Q: What does a minibinder need at its interface with this YqcC-like domain-containing protein from Gammaproteobacteria?

The target sequence is: MPADIPGLLTDIEQALKALGWWQDAPPSPEALASTQPFCVDTLSLPQWLQFVLLPRLRALVAAGSPLPTRIAVYPMAVESFRGMKEDTQALAEAIAQLDEALSGQRVVRDA

The starting binder is: SEKARAKRLLQLLEEFLKEALKEARGKAKAEGDETPAEIEKLAYEVFDRDAAAFMKKHGITTPREQARFSQFFEVFVFFALN

A model of the two together, with the target as the first chain:
Amino acid sequence: MPADIPGLLTDIEQALKALGWWQDAPPSPEALASTQPFCVDTLSLPQWLQFVLLPRLRALVAAGSPLPTRIAVYPMAVESFRGMKEDTQALAEAIAQLDEALSGQRVVRDA
Amino acid sequence: SEKARAKRLLQLLEEFLKEALKEARGKAKAEGDETPAEIEKLAYEVFDRDAAAFMKKHGITTPREQARFSQFFEVFVFFALN
Repeated sequence: MPADIPGLLTDIEQALKALGWWQDAPPSPEALASTQPFCVDTLSLPQWLQFVLLPRLRALVAAGSPLPTRIAVYPMAVESFRGMKEDTQALAEAIAQLDEALSGQRVVRDA
Repeated sequence: SEKARAKRLLQLLEEFLKEALKEARGKAKAEGDETPAEIEKLAYEVFDRDAAAFMKKHGITTPREQARFSQFFEVFVFFALN
């Protein structure tokens, strides 16, 4: 079966919601205009996922545009979630599955 | 802390990326092909030429940090060009 990219994006959204990390209010325009990778200076990774990654990938799907094949968000998720109190396993797994679906490469999960 | 190290790595990556993209865009303009795919190709050529020396200069010396630098370069180039 072909990969269900919209379904995988929904899995990430649902995992963010389950953690209570899905925000109603967007970050400021200044925060979203960051020129640093992952907007690391202005956004948490959950915010970057909700307001940058998901909208961009959904827009590409809607336009029928090529999706990225050289993407590795899971390594950033591992680093960002290290030591957190919350159980981020479902979110990290959804991110790994998206990386695998887009790249066609296996993602080794951190223990 | 590892979070502080990751932030520093991304700040150095941003410095590298700004120069790599500037060169890639300049070369693309000179070639007459400023498509995102061509700029991406040229940016990877700059990475292949310069990244090892840049990482060594700035103390990015462990295999783990070097792999992260490369992985994050790929993500950022995508979002910068798309």

A: The site combines hydrophobic helical residues of the target, including Trp48, Leu60, Pro75 and Met76, with loops around Pro37 and Ile71. Its charged residues include Arg56, Arg70, Glu79 and Arg82. The binder meets it mainly through helices 1 and 3. All structures and outcomes here are computed, not measured. Each variant is built on, and compared with, the best so far, called the working design.

Q: What does p.Gln71Ile do in binder helix 3?

A: It ranks worse, so the starting binder remains the working design. Gln71 rests against the target's Pro75, and the isoleucine variant cannot be placed reliably. A nonpolar side chain that branches close to the backbone may suit this spot less than a polar amide.

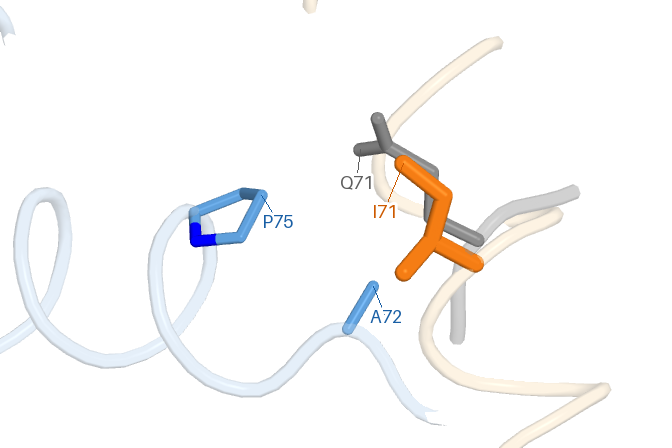
The p.Gln71Ile edit, with the old side chain in gray, the new one in orange, and target Ala72 and Pro75 in blue. The close-ups each come from a single predicted structure, whose polar contacts are dashed; a bond that most other predictions lack is treated as absent in the text.

Q: How about p.Glu2Arg, in helix 1?

A: Predicted affinity rises, and Arg2 joins the working design. Glu2 forms a salt bridge with target Arg82, whereas arginine lies against that residue despite their like charges. Elsewhere, binder Phe78 gains contact with target Leu67, and binder Glu74 loses its salt bridge to target Arg70. Arginines can stack, but these contacts do not clearly explain the gain.

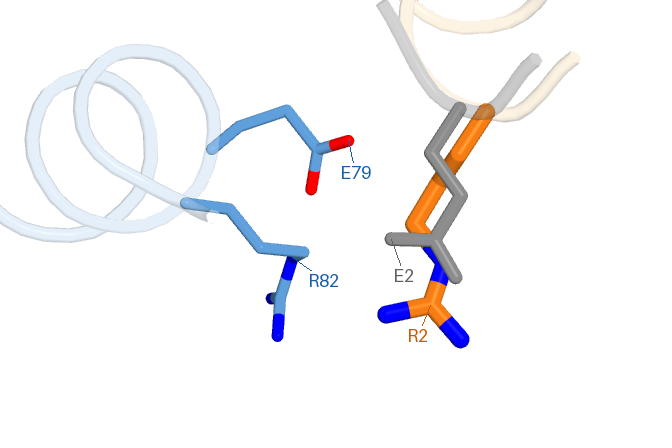
The p.Glu2Arg edit beside target Glu79 and Arg82.

Q: What happens with p.Val75Tyr/p.Asn82His?

A: The pair ranks far worse and is dropped. Val75, in helix 3, nestles against target Ile71 and Ala72, while the binder's terminal Asn82 has a backbone hydrogen bond with target Arg56. The variant has no dependable modelled arrangement. Tyrosine may be too large for the valine's space, though the effects of the edits cannot be separated.

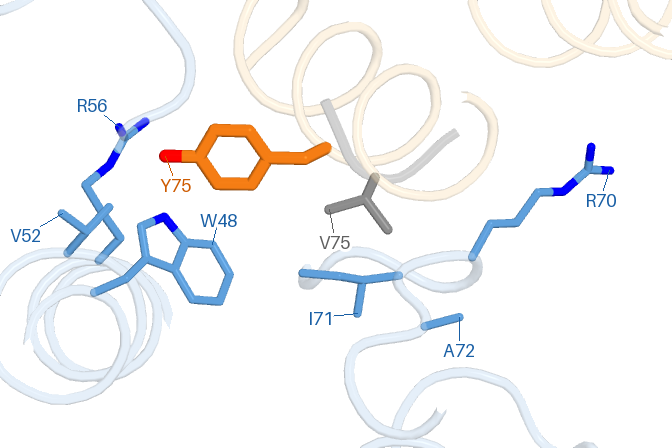
The p.Val75Tyr edit among target Trp48, Val52, Arg56, Arg70, Ile71 and Ala72.

Q: And p.Arg64Asn/p.Asn82Gln?

A: This is predicted to destabilize the complex greatly, so neither edit is kept. Arg64, in helix 3, sits near the target's Arg82, and removing a like charge might seem useful. But the variant also replaces binder Asn82, which hydrogen-bonds to target Arg56 through the backbone. With the new contacts uncertain, the cause stays open.

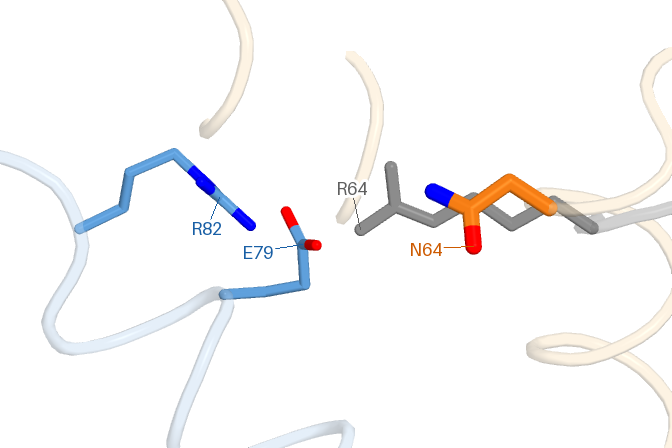
The p.Arg64Asn edit with target Glu79 and Arg82.

Q: What about p.Phe78Val alone?

A: Predicted affinity falls sharply, and Phe78 stays. Its ring extends from helix 3 onto target Leu60, Leu67 and Pro68. The variant's position on the target is unresolved, but valine is probably too short to cover this hydrophobic patch.

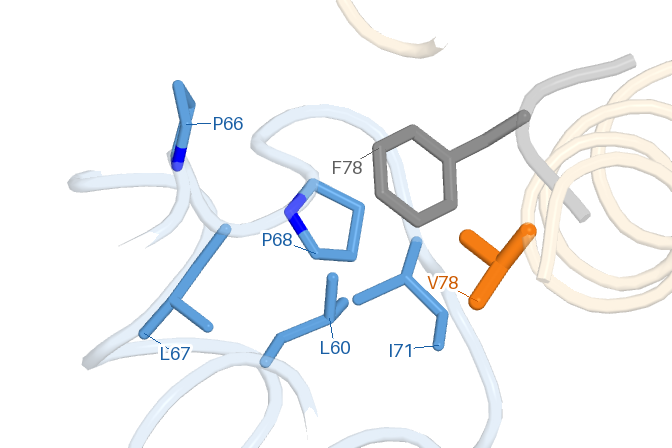
The p.Phe78Val edit facing target Leu60, Pro66, Leu67, Pro68 and Ile71.

Q: How does p.Phe76Gly fare, on the same helix?

A: It is expected to hurt and is not carried forward. Phe76 touches target Pro37, Phe38 and Trp48, and no trustworthy placement emerges with glycine. Losing the side chain could cost packing, or glycine's flexibility could weaken the helix.

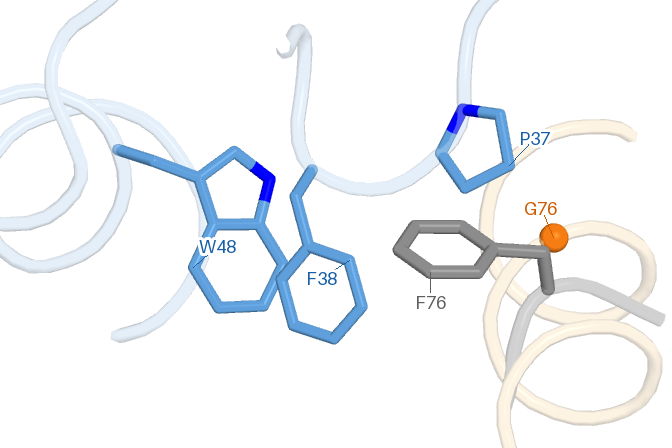
The p.Phe76Gly edit near target Pro37, Phe38 and Trp48.

Q: What does p.Val75Leu do?

A: It ranks worse, so valine remains. Leucine keeps contact with target Ile71 but trades Ala72 for Trp48. Binder Phe76 gains target Val40, while in helix 1, Leu10 loses target Pro37 and Phe38, and Leu13 also loses Pro37. Extra bulk may shift how the binder sits, which would fit the tyrosine-containing variant too.

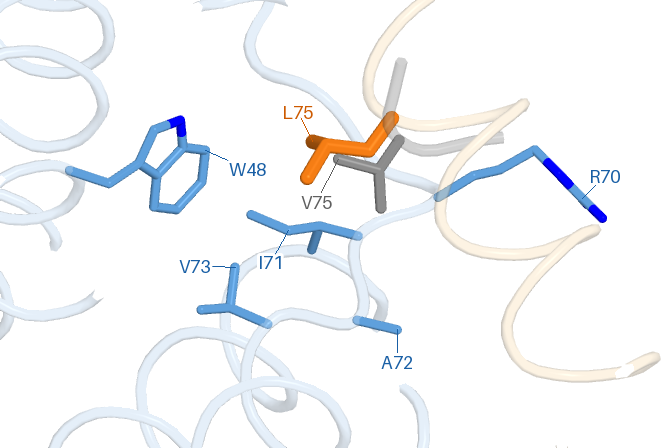
The p.Val75Leu edit among target Trp48, Arg70, Ile71, Ala72 and Val73.

Q: And the combination p.Leu13Trp/p.Phe78Met?

A: It is predicted to be very harmful and is set aside. Binder Leu13 leans on target Pro37, and Phe78 covers the patch around target Leu60. Where their replacements settle is unclear. Tryptophan could crowd the target loop, and methionine lacks a flat ring, so either or both could be responsible.

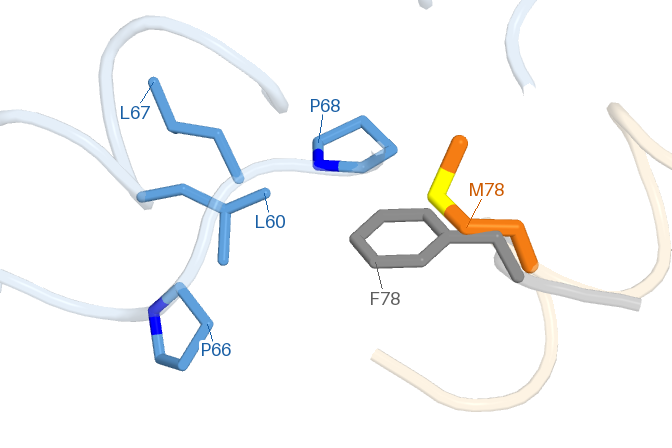
The p.Phe78Met edit with target Leu60, Pro66, Leu67 and Pro68.

Q: What is the prediction for p.Phe72Ala?

A: It ranks far worse, leaving the working design unchanged. From helix 3, Phe72 spans target Phe38 in a loop and Pro75 and Met76 in a helix. The alanine variant gives no reliable complex, but a methyl group would presumably leave much of that space empty.

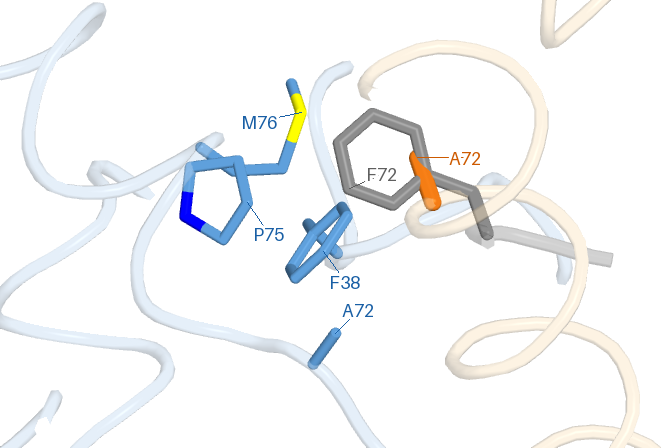
The p.Phe72Ala edit amid target Phe38, Ala72, Pro75 and Met76.

Q: Back in helix 1, what about p.Leu10Val/p.Leu13Asn?

A: Predicted affinity falls steeply, and both leucines stay. Leu10 contacts target Pro37, Phe38, Val40 and Met76, with Leu13 also on Pro37. Shortening one and making the other polar plausibly erodes this hydrophobic face, although the new geometry is uncertain and neither edit is isolated.

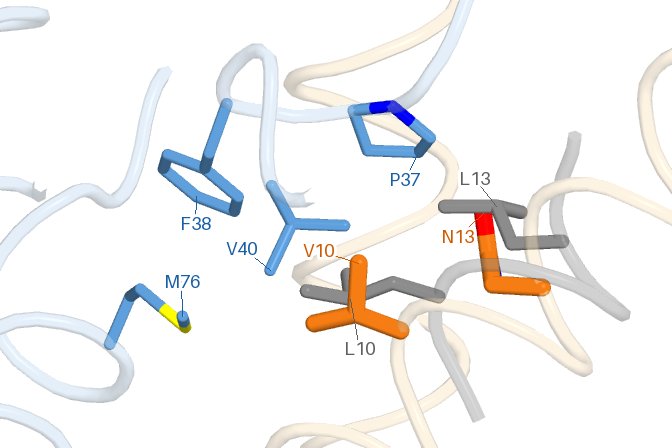
The p.Leu10Val/p.Leu13Asn edits with target Pro37, Phe38, Val40 and Met76.

Q: How does p.Ala6Phe/p.Glu74Asp compare?

A: It is predicted to stabilize the complex, and both edits enter the working design. In helix 1, Ala6 touches target Glu79, and phenylalanine reaches Met76 as well. In helix 3, Asp74 lies against target Arg70 just as glutamate does. Binder Val75 picks up target Phe38 and Trp48, binder Phe76 exchanges those for Thr35, and binder Leu10 loses Phe38. Ring packing against methionine is a plausible benefit, but the credit belongs to the pair.

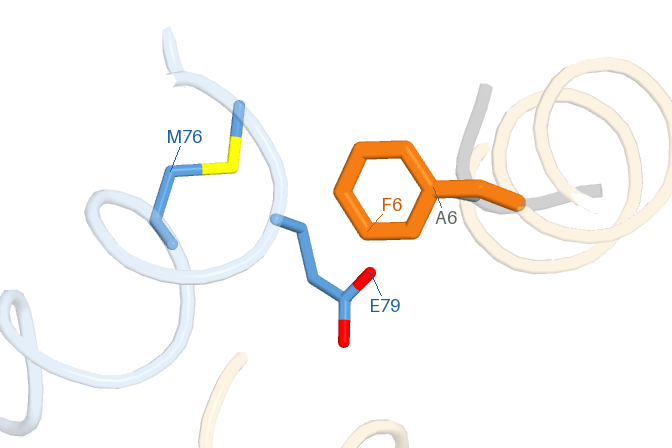
The p.Ala6Phe edit beside target Met76 and Glu79.

Q: What about p.Leu10Val/p.Arg64Lys?

A: Together they are expected to hurt, and neither is adopted. Valine keeps the leucine's contacts with target Pro37 and Val40. Lysine loses the salt bridge that Arg64 now makes with target Glu79, yet remains near the positive target Arg82. That loss may matter, though a cost from the smaller valine cannot be excluded.

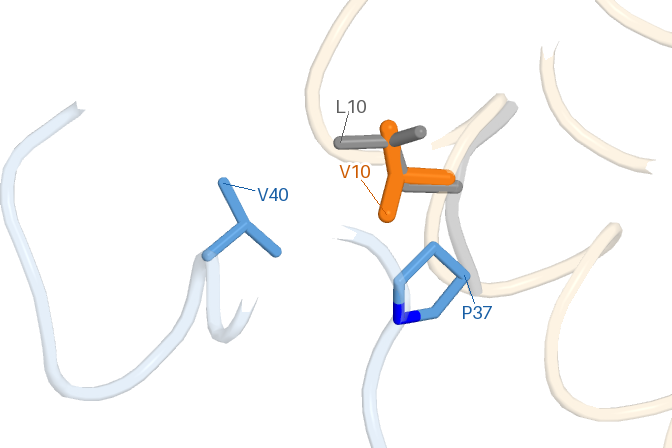
The p.Leu10Val edit next to target Pro37 and Val40.

Q: What does p.Glu14Gly do in helix 1?

A: It ranks better and is carried forward. Glu14 hydrogen-bonds to target Thr35 and lies along Thr35, Gln36 and Pro37, whereas glycine only grazes Pro37. Binder Lys7 gains target Val40, and binder Leu10 and Phe76 regain Phe38. Meanwhile, binder Val75 loses target Phe38 and Trp48, and Phe76 loses target Thr35. Removing the side chain may let the target loop settle differently, but the contacts offer no simple explanation.

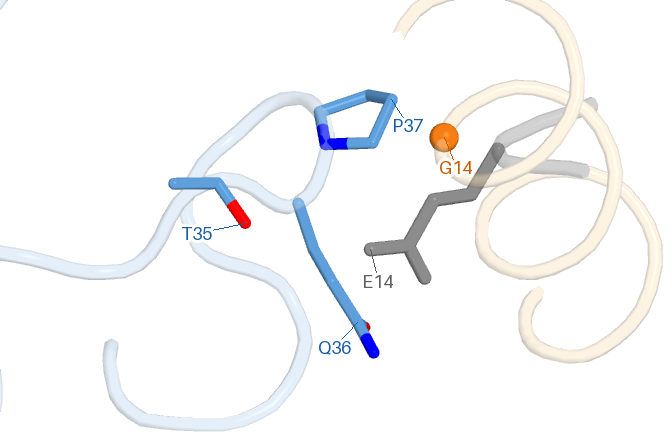
The p.Glu14Gly edit alongside target Thr35, Gln36 and Pro37.

Q: And p.Phe72Ile?

A: It is predicted to be strongly harmful, so Phe72 is retained. The ring touches target Phe38 and Pro75 in the working design, while isoleucine reaches only Phe38. Binder Phe79 gains target Trp48, evidently without compensating. Together with the alanine variant, this suggests that position 72 needs the ring's reach and shape as well as hydrophobicity.

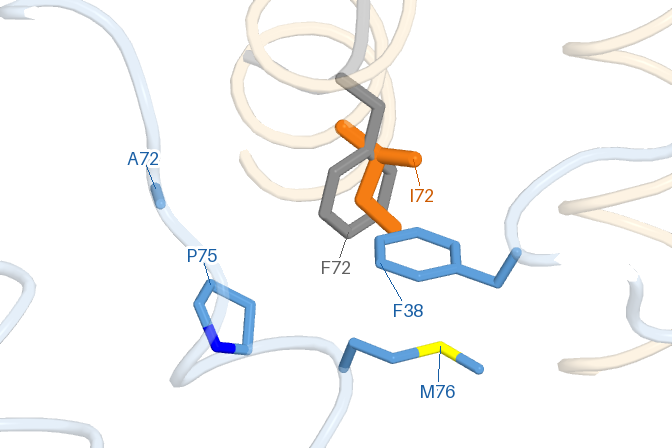
The p.Phe72Ile edit amid target Phe38, Ala72, Pro75 and Met76.

Q: What happens with p.Pro36Lys/p.Val77Leu?

A: The variant ranks worse and is discarded. Neither binder position, in helices 2 and 3 respectively, keeps steady contact with the target before or after. Elsewhere, binder Val75 and Phe79 gain target Phe38 and Trp48 respectively, while binder Phe76 loses Trp48 and Phe78 loses target Leu67. The effect is presumably indirect, perhaps through the binder's own fold.

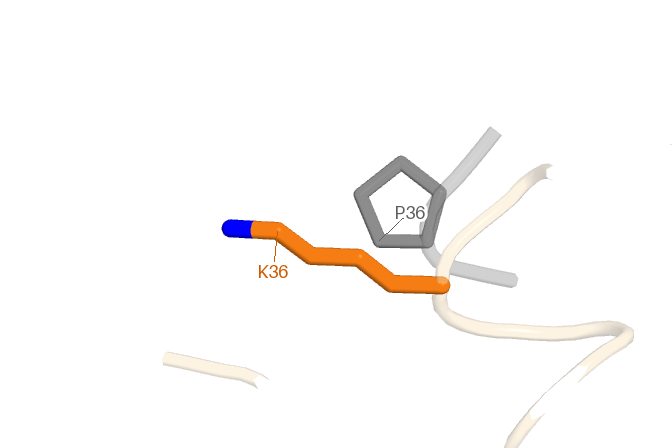
The p.Pro36Lys edit, with no target residue near enough to be drawn.

Q: How about p.Gln11Glu/p.Phe76Ser?

A: Predicted affinity rises, and the working design takes both. Gln11, in helix 1, only brushes target Gln36, and glutamate has no lasting contact. Phe76 lies against target Pro37, Phe38 and Trp48, whereas serine just skims Pro37. Binder Val75 now reaches target Phe38 and Trp48, and binder Phe79 gains Trp48, although binder Lys7, Leu10 and Phe78 lose target Val40, Phe38 and Leu67 respectively. Neighbors may take over the ring's surface. The ring is thus dispensable in this setting, and the earlier glycine result at 76 may reflect flexibility or the different surrounding sequence. Neither edit can be credited alone.

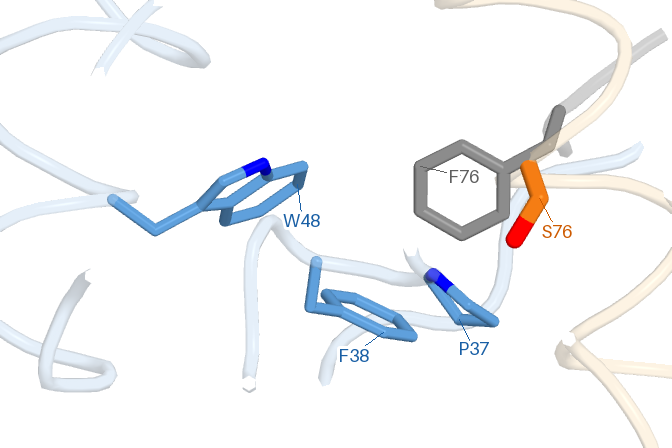
The p.Phe76Ser edit near target Pro37, Phe38 and Trp48.

Q: What does p.Gln71Asn do?

A: It is predicted to be harmless, ranking about the same, and the working design keeps Gln71. Both side chains rest on target Ala72. Given the isoleucine result, polar character may matter more here than exact length.

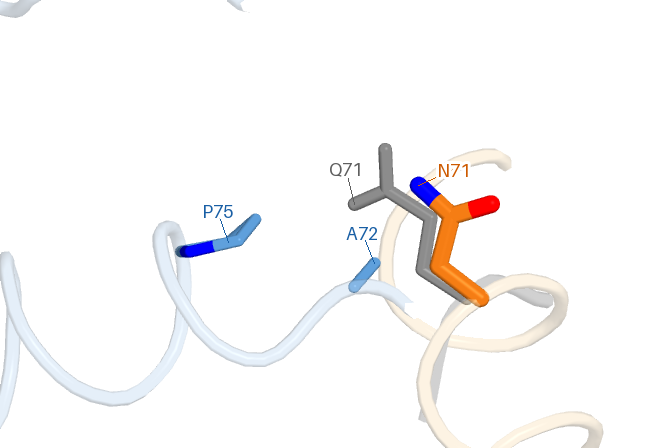
The p.Gln71Asn edit with target Ala72 and Pro75.

Q: Which design comes out best overall?

A: The one carrying p.Glu2Arg/p.Ala6Phe/p.Gln11Glu/p.Glu14Gly/p.Glu74Asp/p.Phe76Ser. It ranks far better than the start, and its interface is predicted with confidence.

Its sequence is: SRKARFKRLLELLGEFLKEALKEARGKAKAEGDETPAEIEKLAYEVFDRDAAAFMKKHGITTPREQARFSQFFDVSVFFALN

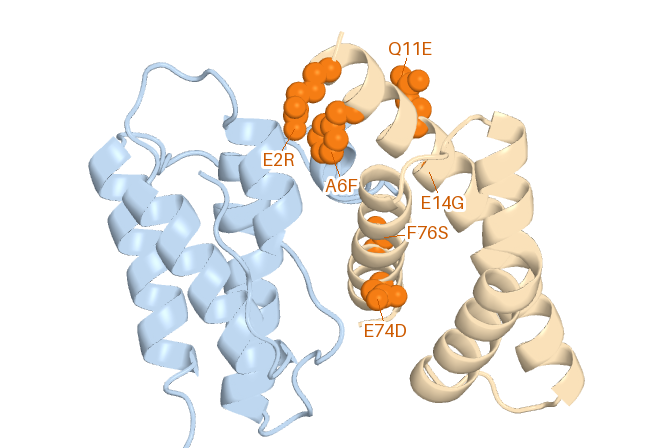
The whole final complex, with the target in pale blue, the binder in pale orange, and side chains that differ from the start as orange spheres.

Q: So what does this target want from a binder?

A: The predictions favor a closely fitted hydrophobic face on helix 3. Single edits support phenylalanine at 72, against target Phe38, Pro75 and Met76; phenylalanine at 78, against target Leu60 and Pro68; and a compact valine at 75, among target Phe38, Trp48, Ile71 and Ala72. Binder Phe79 covers target Trp48, Val52, Leu53 and Arg56, though no variant tests it.

On helix 1, they favor phenylalanine at 6 and leucines at 10 and 13, together covering target Met76, Val40 and Pro37, but that evidence comes from paired edits. Arginine at 2 and glycine at 14 are each favored, for less obvious reasons. Around this core, the best design has Arg64 forming salt bridges to target Glu79 and Asp110, an amide at 71, Asp74 beside target Arg70, and a backbone hydrogen bond between Asn82 and target Arg56. Serine is accommodated at 76, alongside Glu11.

The predictions argue against smaller aliphatic side chains at binder positions 72 and 78, extra bulk at 75, isoleucine at 71 and glycine at 76. Less directly, they caution against replacing binder Leu10, Leu13, Arg64 or Asn82, and against assuming that positions away from the interface can change at no cost.